# Fitting a helical minibinder to MraZ

The target site on MraZ, a transcriptional regulator from Chloroflexota, mixes hydrophobic patches with acidic and basic side chains. A binder has to cover the greasy surface without stripping water from charged groups that it cannot pair, and it has to fit against helices, strands and loops alike. Here a 75-residue, three-helix minibinder was varied one swap at a time, each made on the best design so far. All structures and binding effects were computed, and none was measured.

Target sequence: MAYFLGRYEYALDARGRVPVPPRYREAMARGAVLSQGSPDPCLRVYTAESFEQQAPLYTSEPATKRAGRIARHAFFTRSFEVEVDRQGRILIPGPLRTYASLEANVIVIGAGEWLEIWAPEQLEAEMKIVDEELEHTLESMEPKQ

Starting binder: SAELERLRAIERFRRMLRRLMVLVLRAGRRFGRPPEEIAEELQEAAERFWRRHGPPRSDEEERAAIRRILREVLS

A model of the two together, with the target as the first chain:
């Protein structure tokens, strides 16, 4: 299983486009999906394959039930098919730029099964939380004081 | 209300798994094992967690699950 890795500092261009890291452009060329990263204040970029792999969590309840309709709306209506252009960029629609508080500088990270696009300050806050949980766990596993 | 709680729980589960993945993939080899192998074990452990307990229902449950899964996989 291939994972999305790394951290890439990019700029939005004047049209609101963000580069896809070069090593992932081929995987995204068959179709990419751009989505709100709820509950995180980021965007997620999936390949068509990785997007389909996420869907079962949201489609397990039938659409004839309210819970099933709510979950489907949260996942599918907040996601947009996007194309990687010839310069390797994707266009971020204005509502999604607002959702993730994206301005001139953005950070793209690999998050395993997808890429994420973050405002730098929001990513810093998230990484602080993640790093604190790792340190806490490692300390609890050591026999020392 | 119950329907919104289920959606929020699904989102917490995905966040939990993503936090586990980012943590392992960033830390590289500091765990003495290939990061990709650890990542697969974390994914399997998170899926077992879901089957037995369902998704975490609060931020506190999410943090506790992260710690438990990390301890289980990292020995």

The binder's first helix supplied most of the starting interface. The second reached the target's N-terminus, and the third lay against its C-terminal helix.

## R18I

The R18I swap was predicted to make binding far looser than in the starting design. Arg18, in the binder's first helix, had formed salt bridges with target Asp40, Glu116 and Glu126 while resting against Ala111 and Trp114. The isoleucine variant could not be placed reliably, so its contacts were unknown, but losing the partner for that acidic cluster was a likely cause. Arginine stayed.

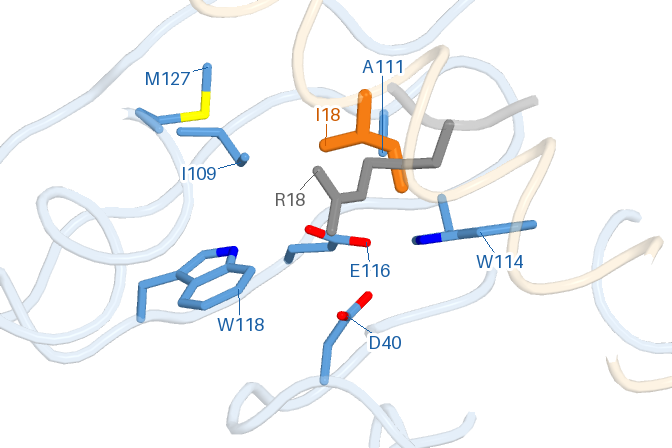
R18I near target Asp40, Trp114 and Glu116, with the old side chain gray, the new one orange and target residues blue. Each close-up shows one of several predicted models, with close polar atoms joined by dashes; the text counts only contacts that most of the models share.

## L25E

The L25E variant's affinity was estimated to be far higher than that of the starting design. Leu25, in the binder's first helix, had leaned on target Leu5, whereas glutamate only grazed Leu5, Gly6 and Arg23. Binder Val24 now met target Leu5 and binder Val22 reached target Val130, although some contacts near the helix's start disappeared. A polar residue may have suited this edge better and let the helix resettle. L25E was carried forward.

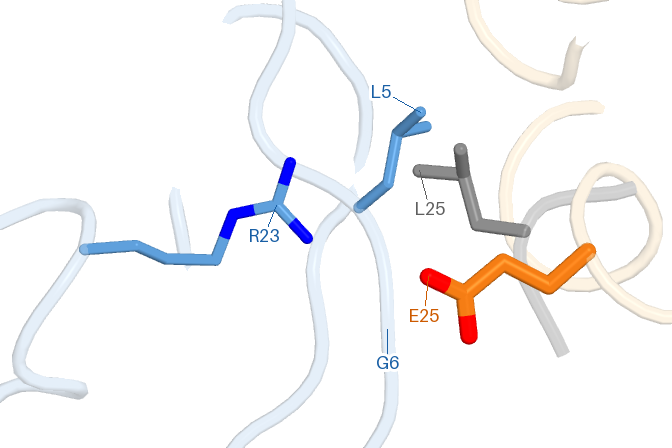
L25E beside target Leu5, Gly6 and Arg23, with the old binder laid onto the new pose.

## A39L

The prediction for A39L was, in short, far worse than for the best design so far. Leucine touched target Tyr3 and Leu5 from the second helix, just as alanine had, but binder Val24, Phe31 and Glu40 lost their respective contacts with target Leu5, Met141 and Tyr3. The extra bulk probably disturbed a close fit, and the swap was dropped.

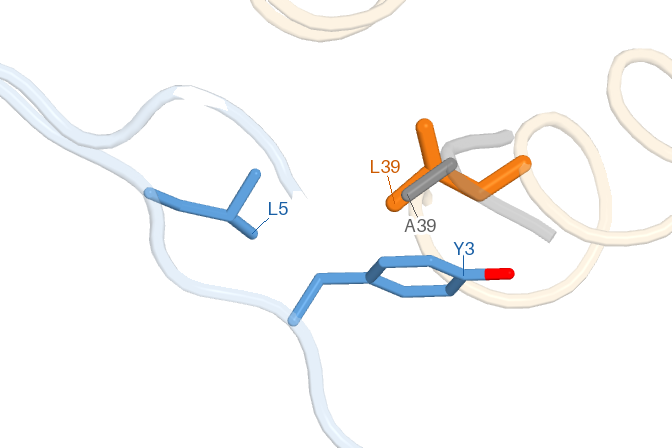
A39L with target Tyr3 and Leu5.

## E40R

The computed consequence of E40R was preserved binding. Both glutamate and arginine lay against target Tyr3 from the binder's second helix. Tolerance of a charge reversal suggested that the ring was meeting the hydrocarbon stem common to both residues. Glutamate was retained.

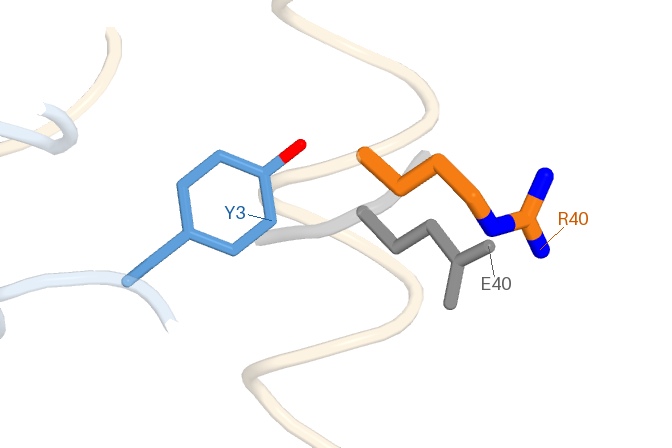
E40R next to target Tyr3.

## M21T

With M21T, the binder was predicted to hold the target more loosely. Met21, in the binder's first helix, had spanned target Tyr3, Ala111 and Gly112, and the shorter threonine no longer reached Tyr3. Gains elsewhere, including a hydrogen bond from binder Gln43 to that tyrosine, apparently did not replace methionine's long nonpolar surface. The swap was discarded.

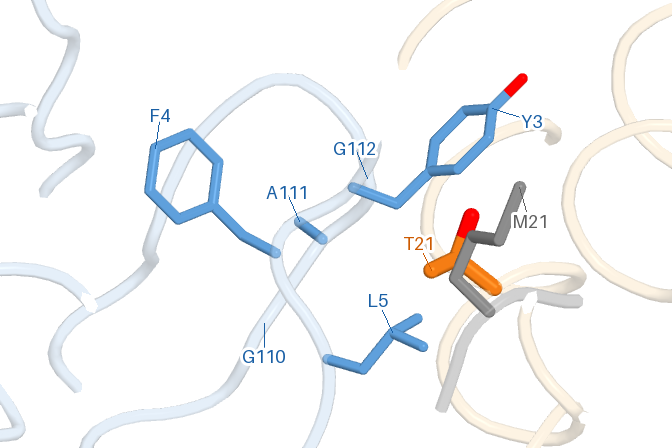
M21T among target Tyr3, Ala111 and Gly112.

## L23M

Estimated affinity for L23M was close to that of the best design so far. At this first-helix position, methionine covered target Val130 and Leu134 as leucine had. The patch seemed to accept either hydrophobic shape, and leucine stayed.

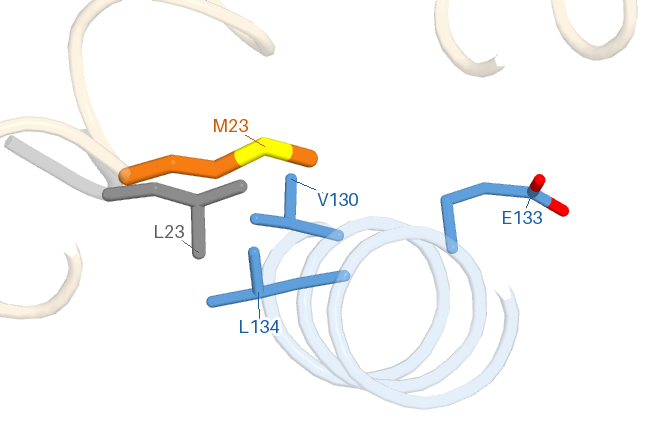
L23M facing target Val130, Glu133 and Leu134.

## V24L

The modelled verdict on V24L was much worse binding. Valine in the first helix had sat against target Leu5, which leucine, despite its greater size, scarcely brushed. Binder Val22 also parted from target Val130, and binder Gln43 from target Tyr3. Valine's compact shape may have helped seat the helix, and it was kept.

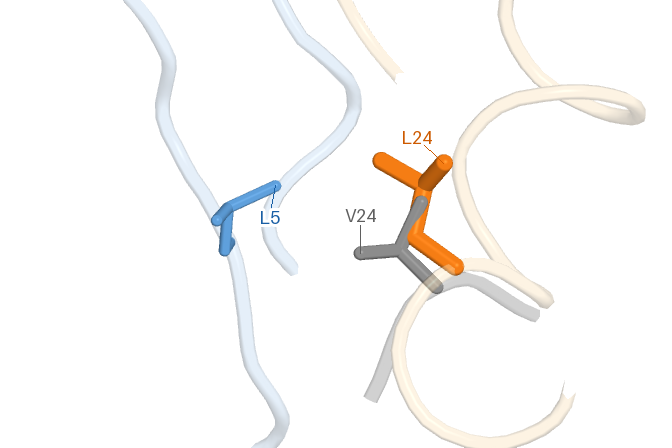
V24L beside target Leu5.

## V22L

V22L left predicted binding essentially unchanged. Leucine kept this first-helix position's contacts with target Met127 and Val130 and extended to Ile109. Meanwhile binder Arg14 lost its hydrogen bond to target Tyr46, and binder Leu70 left target Leu134. Gains and losses may have cancelled, and the swap was not adopted.

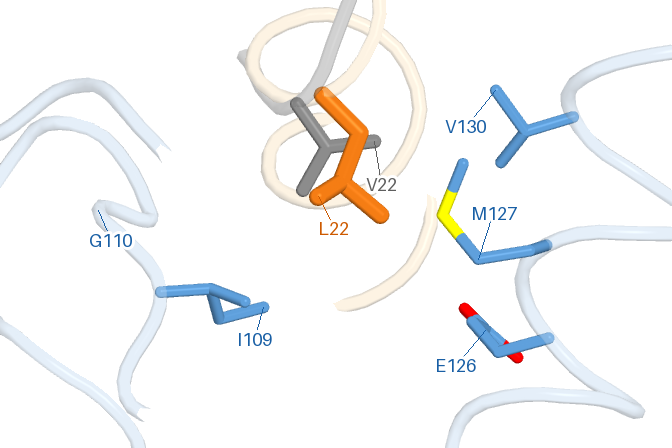
V22L among target Ile109, Met127 and Val130.

## R18I on the L25E background

Made in the design carrying L25E, R18I was predicted to loosen binding greatly. This time the variant could be placed: isoleucine touched target Ala111, Trp114 and Glu116, but arginine's salt bridges to Asp40, Glu116 and Glu126 were gone. Covering carboxylates with hydrocarbon, with no compensating charge, was the probable penalty. Arginine again stayed.

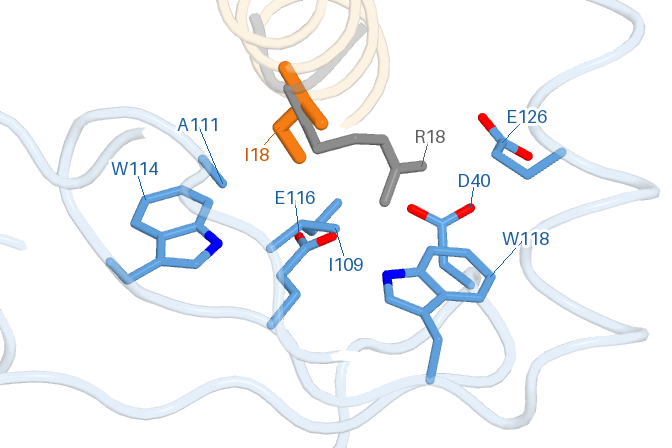
R18I with target Asp40, Trp114, Glu116 and Glu126.

## S75Q

The S75Q design had about the same estimated affinity as the best design so far. Serine and glutamine alike only skimmed target Met141 from the binder's C-terminal tip, where a longer polar side chain seemed to have little to engage. Serine remained.

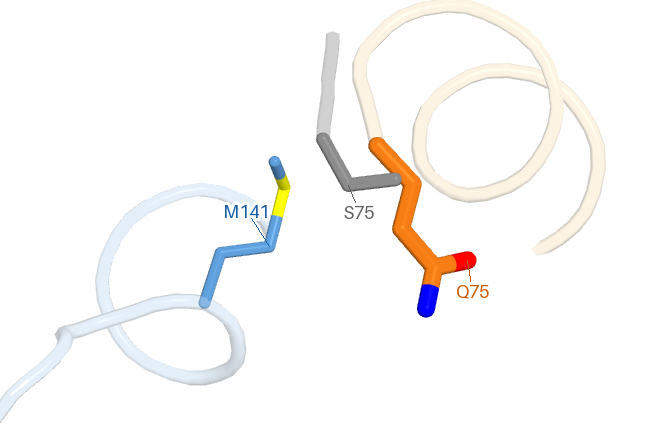
S75Q near target Met141.

## E25N

In a word, the prediction for E25N was neutral. Asparagine stayed in faint contact with target Leu5 and Gly6 but lost glutamate's slight contact with target Arg23. Attraction to that arginine was therefore an unlikely explanation for the earlier gain from L25E, which more plausibly came from exchanging leucine for a polar residue. Glutamate was kept.

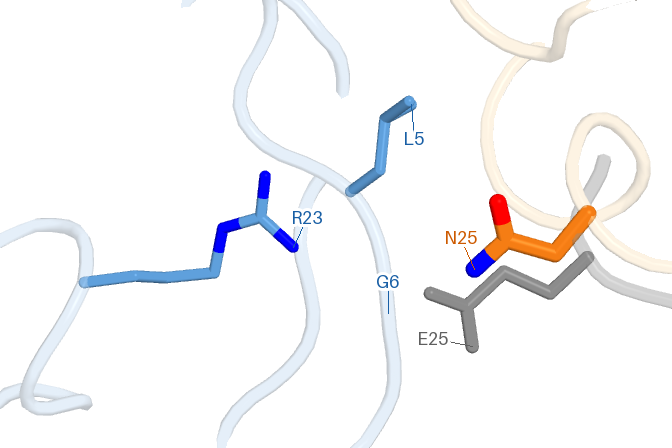
E25N beside target Leu5, Gly6 and Arg23.

## Q43A

The expected result of Q43A was binding much as before. Alanine still touched target Tyr3 from the second helix, suggesting that glutamine's amide added little there. The swap was not carried forward.

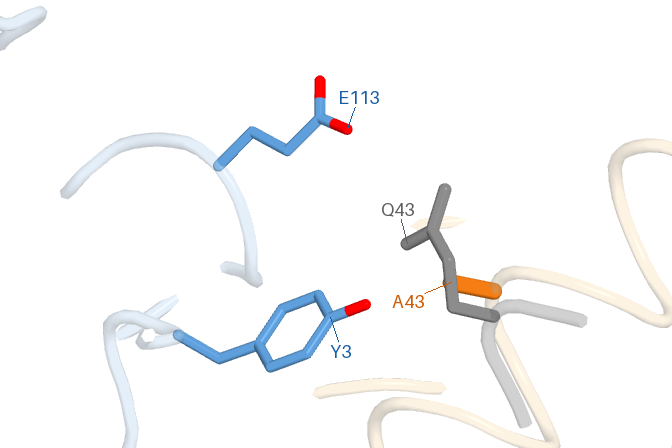
Q43A with target Tyr3 and Glu113.

## S75D

With S75D, the binder was modelled to bind about as tightly as the best design so far. The terminal aspartate made fuller contact with target Met141 than serine had, and the first helix picked up contacts too. These additions brought no clear benefit, for reasons the contacts did not reveal, and serine stayed.

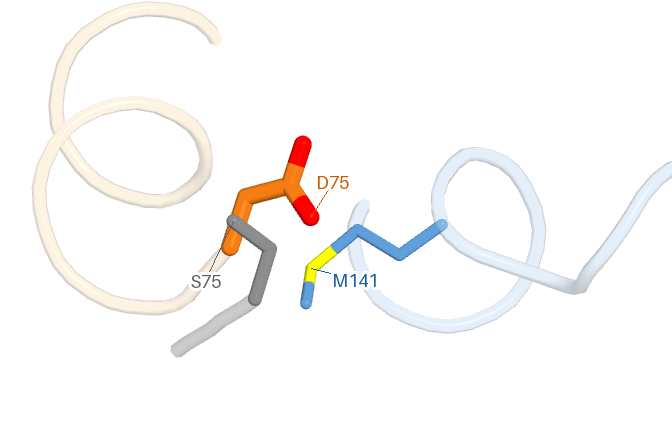
S75D next to target Met141.

## R26E

The R26E variant's computed affinity was similar to that of the best design so far. Arg26, in the binder's first helix, had formed a salt bridge with target Asp131. Glutamate kept a contact with target Leu134 but put negative charge near Asp131 and Glu135. The contacts alone did not explain this tolerance, though water may have screened the charges. Arginine was retained.

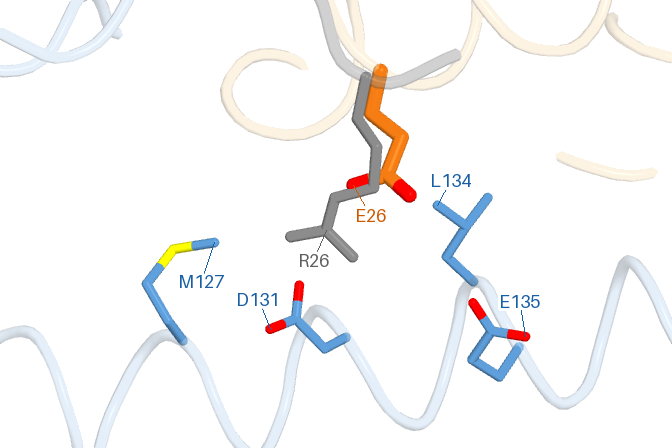
R26E near target Asp131, Leu134 and Glu135.

## A39M

Put briefly, A39M was far worse for predicted binding. Methionine kept alanine's contacts with target Tyr3 and Leu5 and added Gly112, but binder Met21 and Gln43 both lost touch with that tyrosine. Even a flexible side chain seemed too large for this spot on the second helix, and alanine stayed.

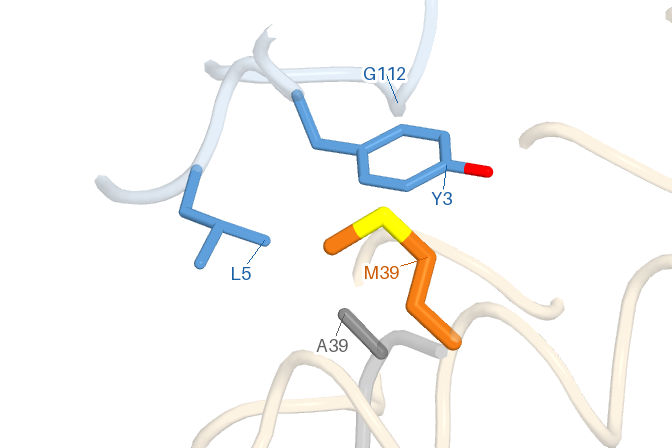
A39M among target Tyr3, Leu5 and Gly112.

## A39Y

The predicted consequence of A39Y was greatly weakened binding. The new ring met target Tyr3 and Gly112 but gave up Leu5, while binder Met21, Glu40 and Gln43 all separated from target Tyr3. As with leucine and methionine, a large residue appeared to make its contacts at its neighbours' expense. The swap was dropped.

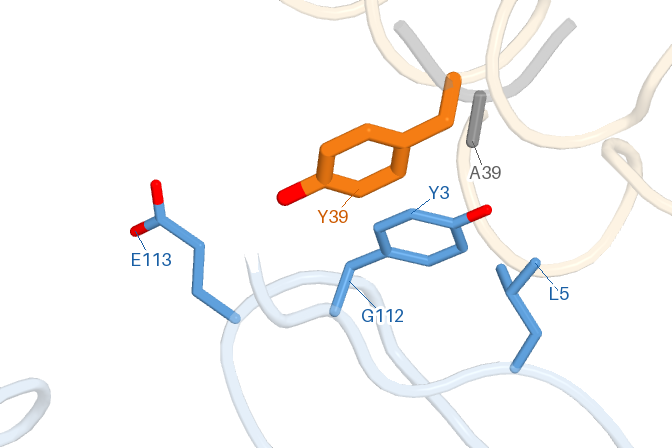
A39Y with target Tyr3, Leu5, Gly112 and Glu113.

## R14T

With R14T, the binder was predicted to grip the target more tightly than the best design so far. Arg14, in the binder's first helix, had hydrogen-bonded to target Tyr46, Gln54 and Tyr58, but sat close to the positive charge of target Arg44. Threonine gave up those bonds, formed one with Arg44 itself and stayed against target Trp114. Binder Arg6 also gained contacts with target Ser60 and Glu61. Relief of charge repulsion plausibly outweighed the lost bonds, and R14T was carried forward alongside L25E.

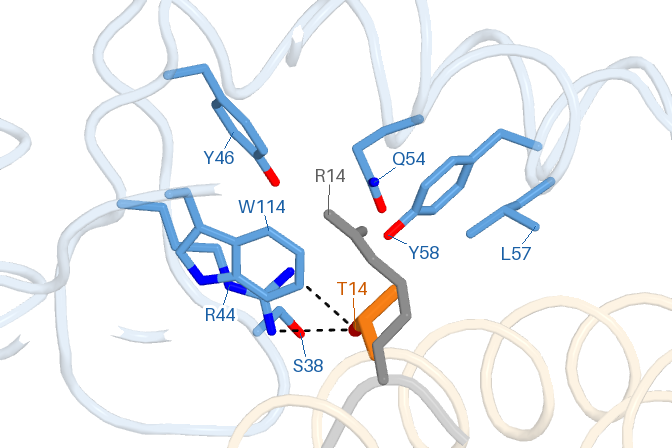
R14T among target Arg44, Tyr46, Gln54, Tyr58 and Trp114.

## A39L on the L25E+R14T background

Estimated affinity after A39L was far below that of the best design so far. Alanine had rested against target Tyr3, whereas the leucine variant yielded no dependable bound arrangement. Its contacts could not be read, but the result agreed with the crowding inferred earlier. Alanine remained.

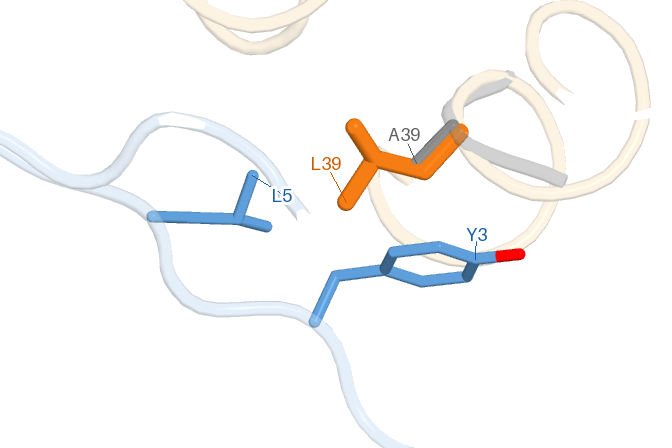
A39L near target Tyr3 and Leu5, with the variant laid onto the earlier design's pose.

## T14V

The computed verdict on T14V was neutral. Valine, similar to threonine in shape but lacking its hydroxyl, kept the contact with target Trp114 and lost the hydrogen bond to Arg44. That bond thus seemed dispensable, and the benefit of R14T more likely lay in removing arginine's charge or bulk. Threonine stayed.

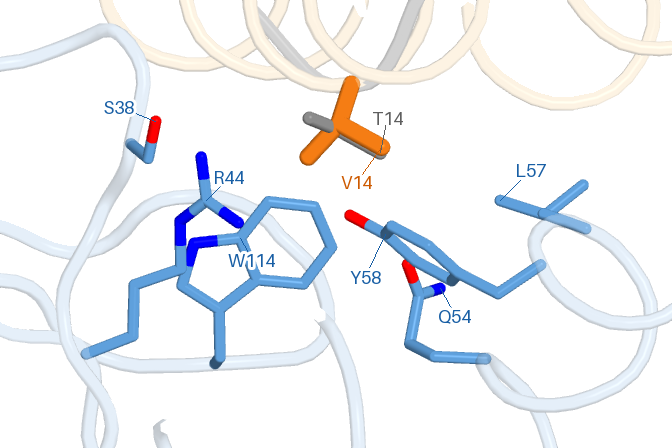
T14V with target Arg44, Tyr58 and Trp114.

## The resulting design and the needs of the site

The best design overall was L25E+R14T, predicted to bind far better than the start, with a confidently modelled interface.

Final binder: SAELERLRAIERFTRMLRRLMVLVERAGRRFGRPPEEIAEELQEAAERFWRRHGPPRSDEEERAAIRRILREVLS

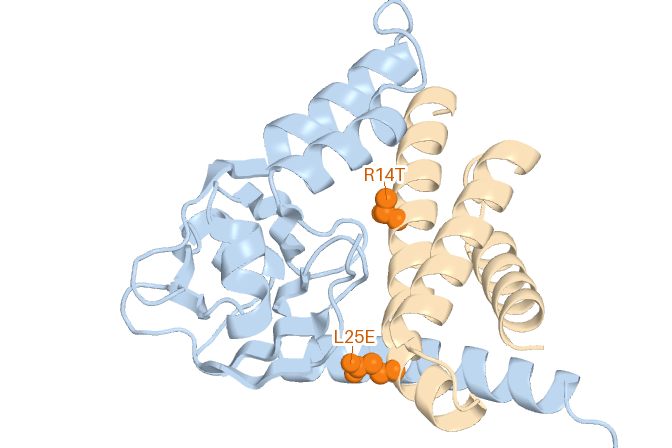
The whole final complex, with the target pale blue, the binder pale orange and the side chains changed by L25E+R14T as orange spheres.

The predictions favored a binder whose first helix carried the interface, anchored by Arg18 against the target's acidic Asp40, Glu116 and Glu126. Around that anchor they favored nonpolar side chains of fitting size: a long Met21 reaching target Tyr3, a compact Val24 on target Leu5, valine or leucine at binder position 22, and leucine or methionine at 23. Binder Leu7, Ile10 and Phe13 covered the patch around target Leu57 and Tyr58, although they were never varied.

The predictions also favored a small, uncharged residue at binder position 14, beside target Arg44, and a polar one at position 25. Binder positions 26, 40, 43 and 75 tolerated the swaps tried. The choices to avoid, as modelled, were isoleucine against the acidic cluster, arginine at 14, threonine at 21, leucine at 24 or 25, and a bulky replacement for binder Ala39, where the target's N-terminus appeared to leave little room beyond a methyl group.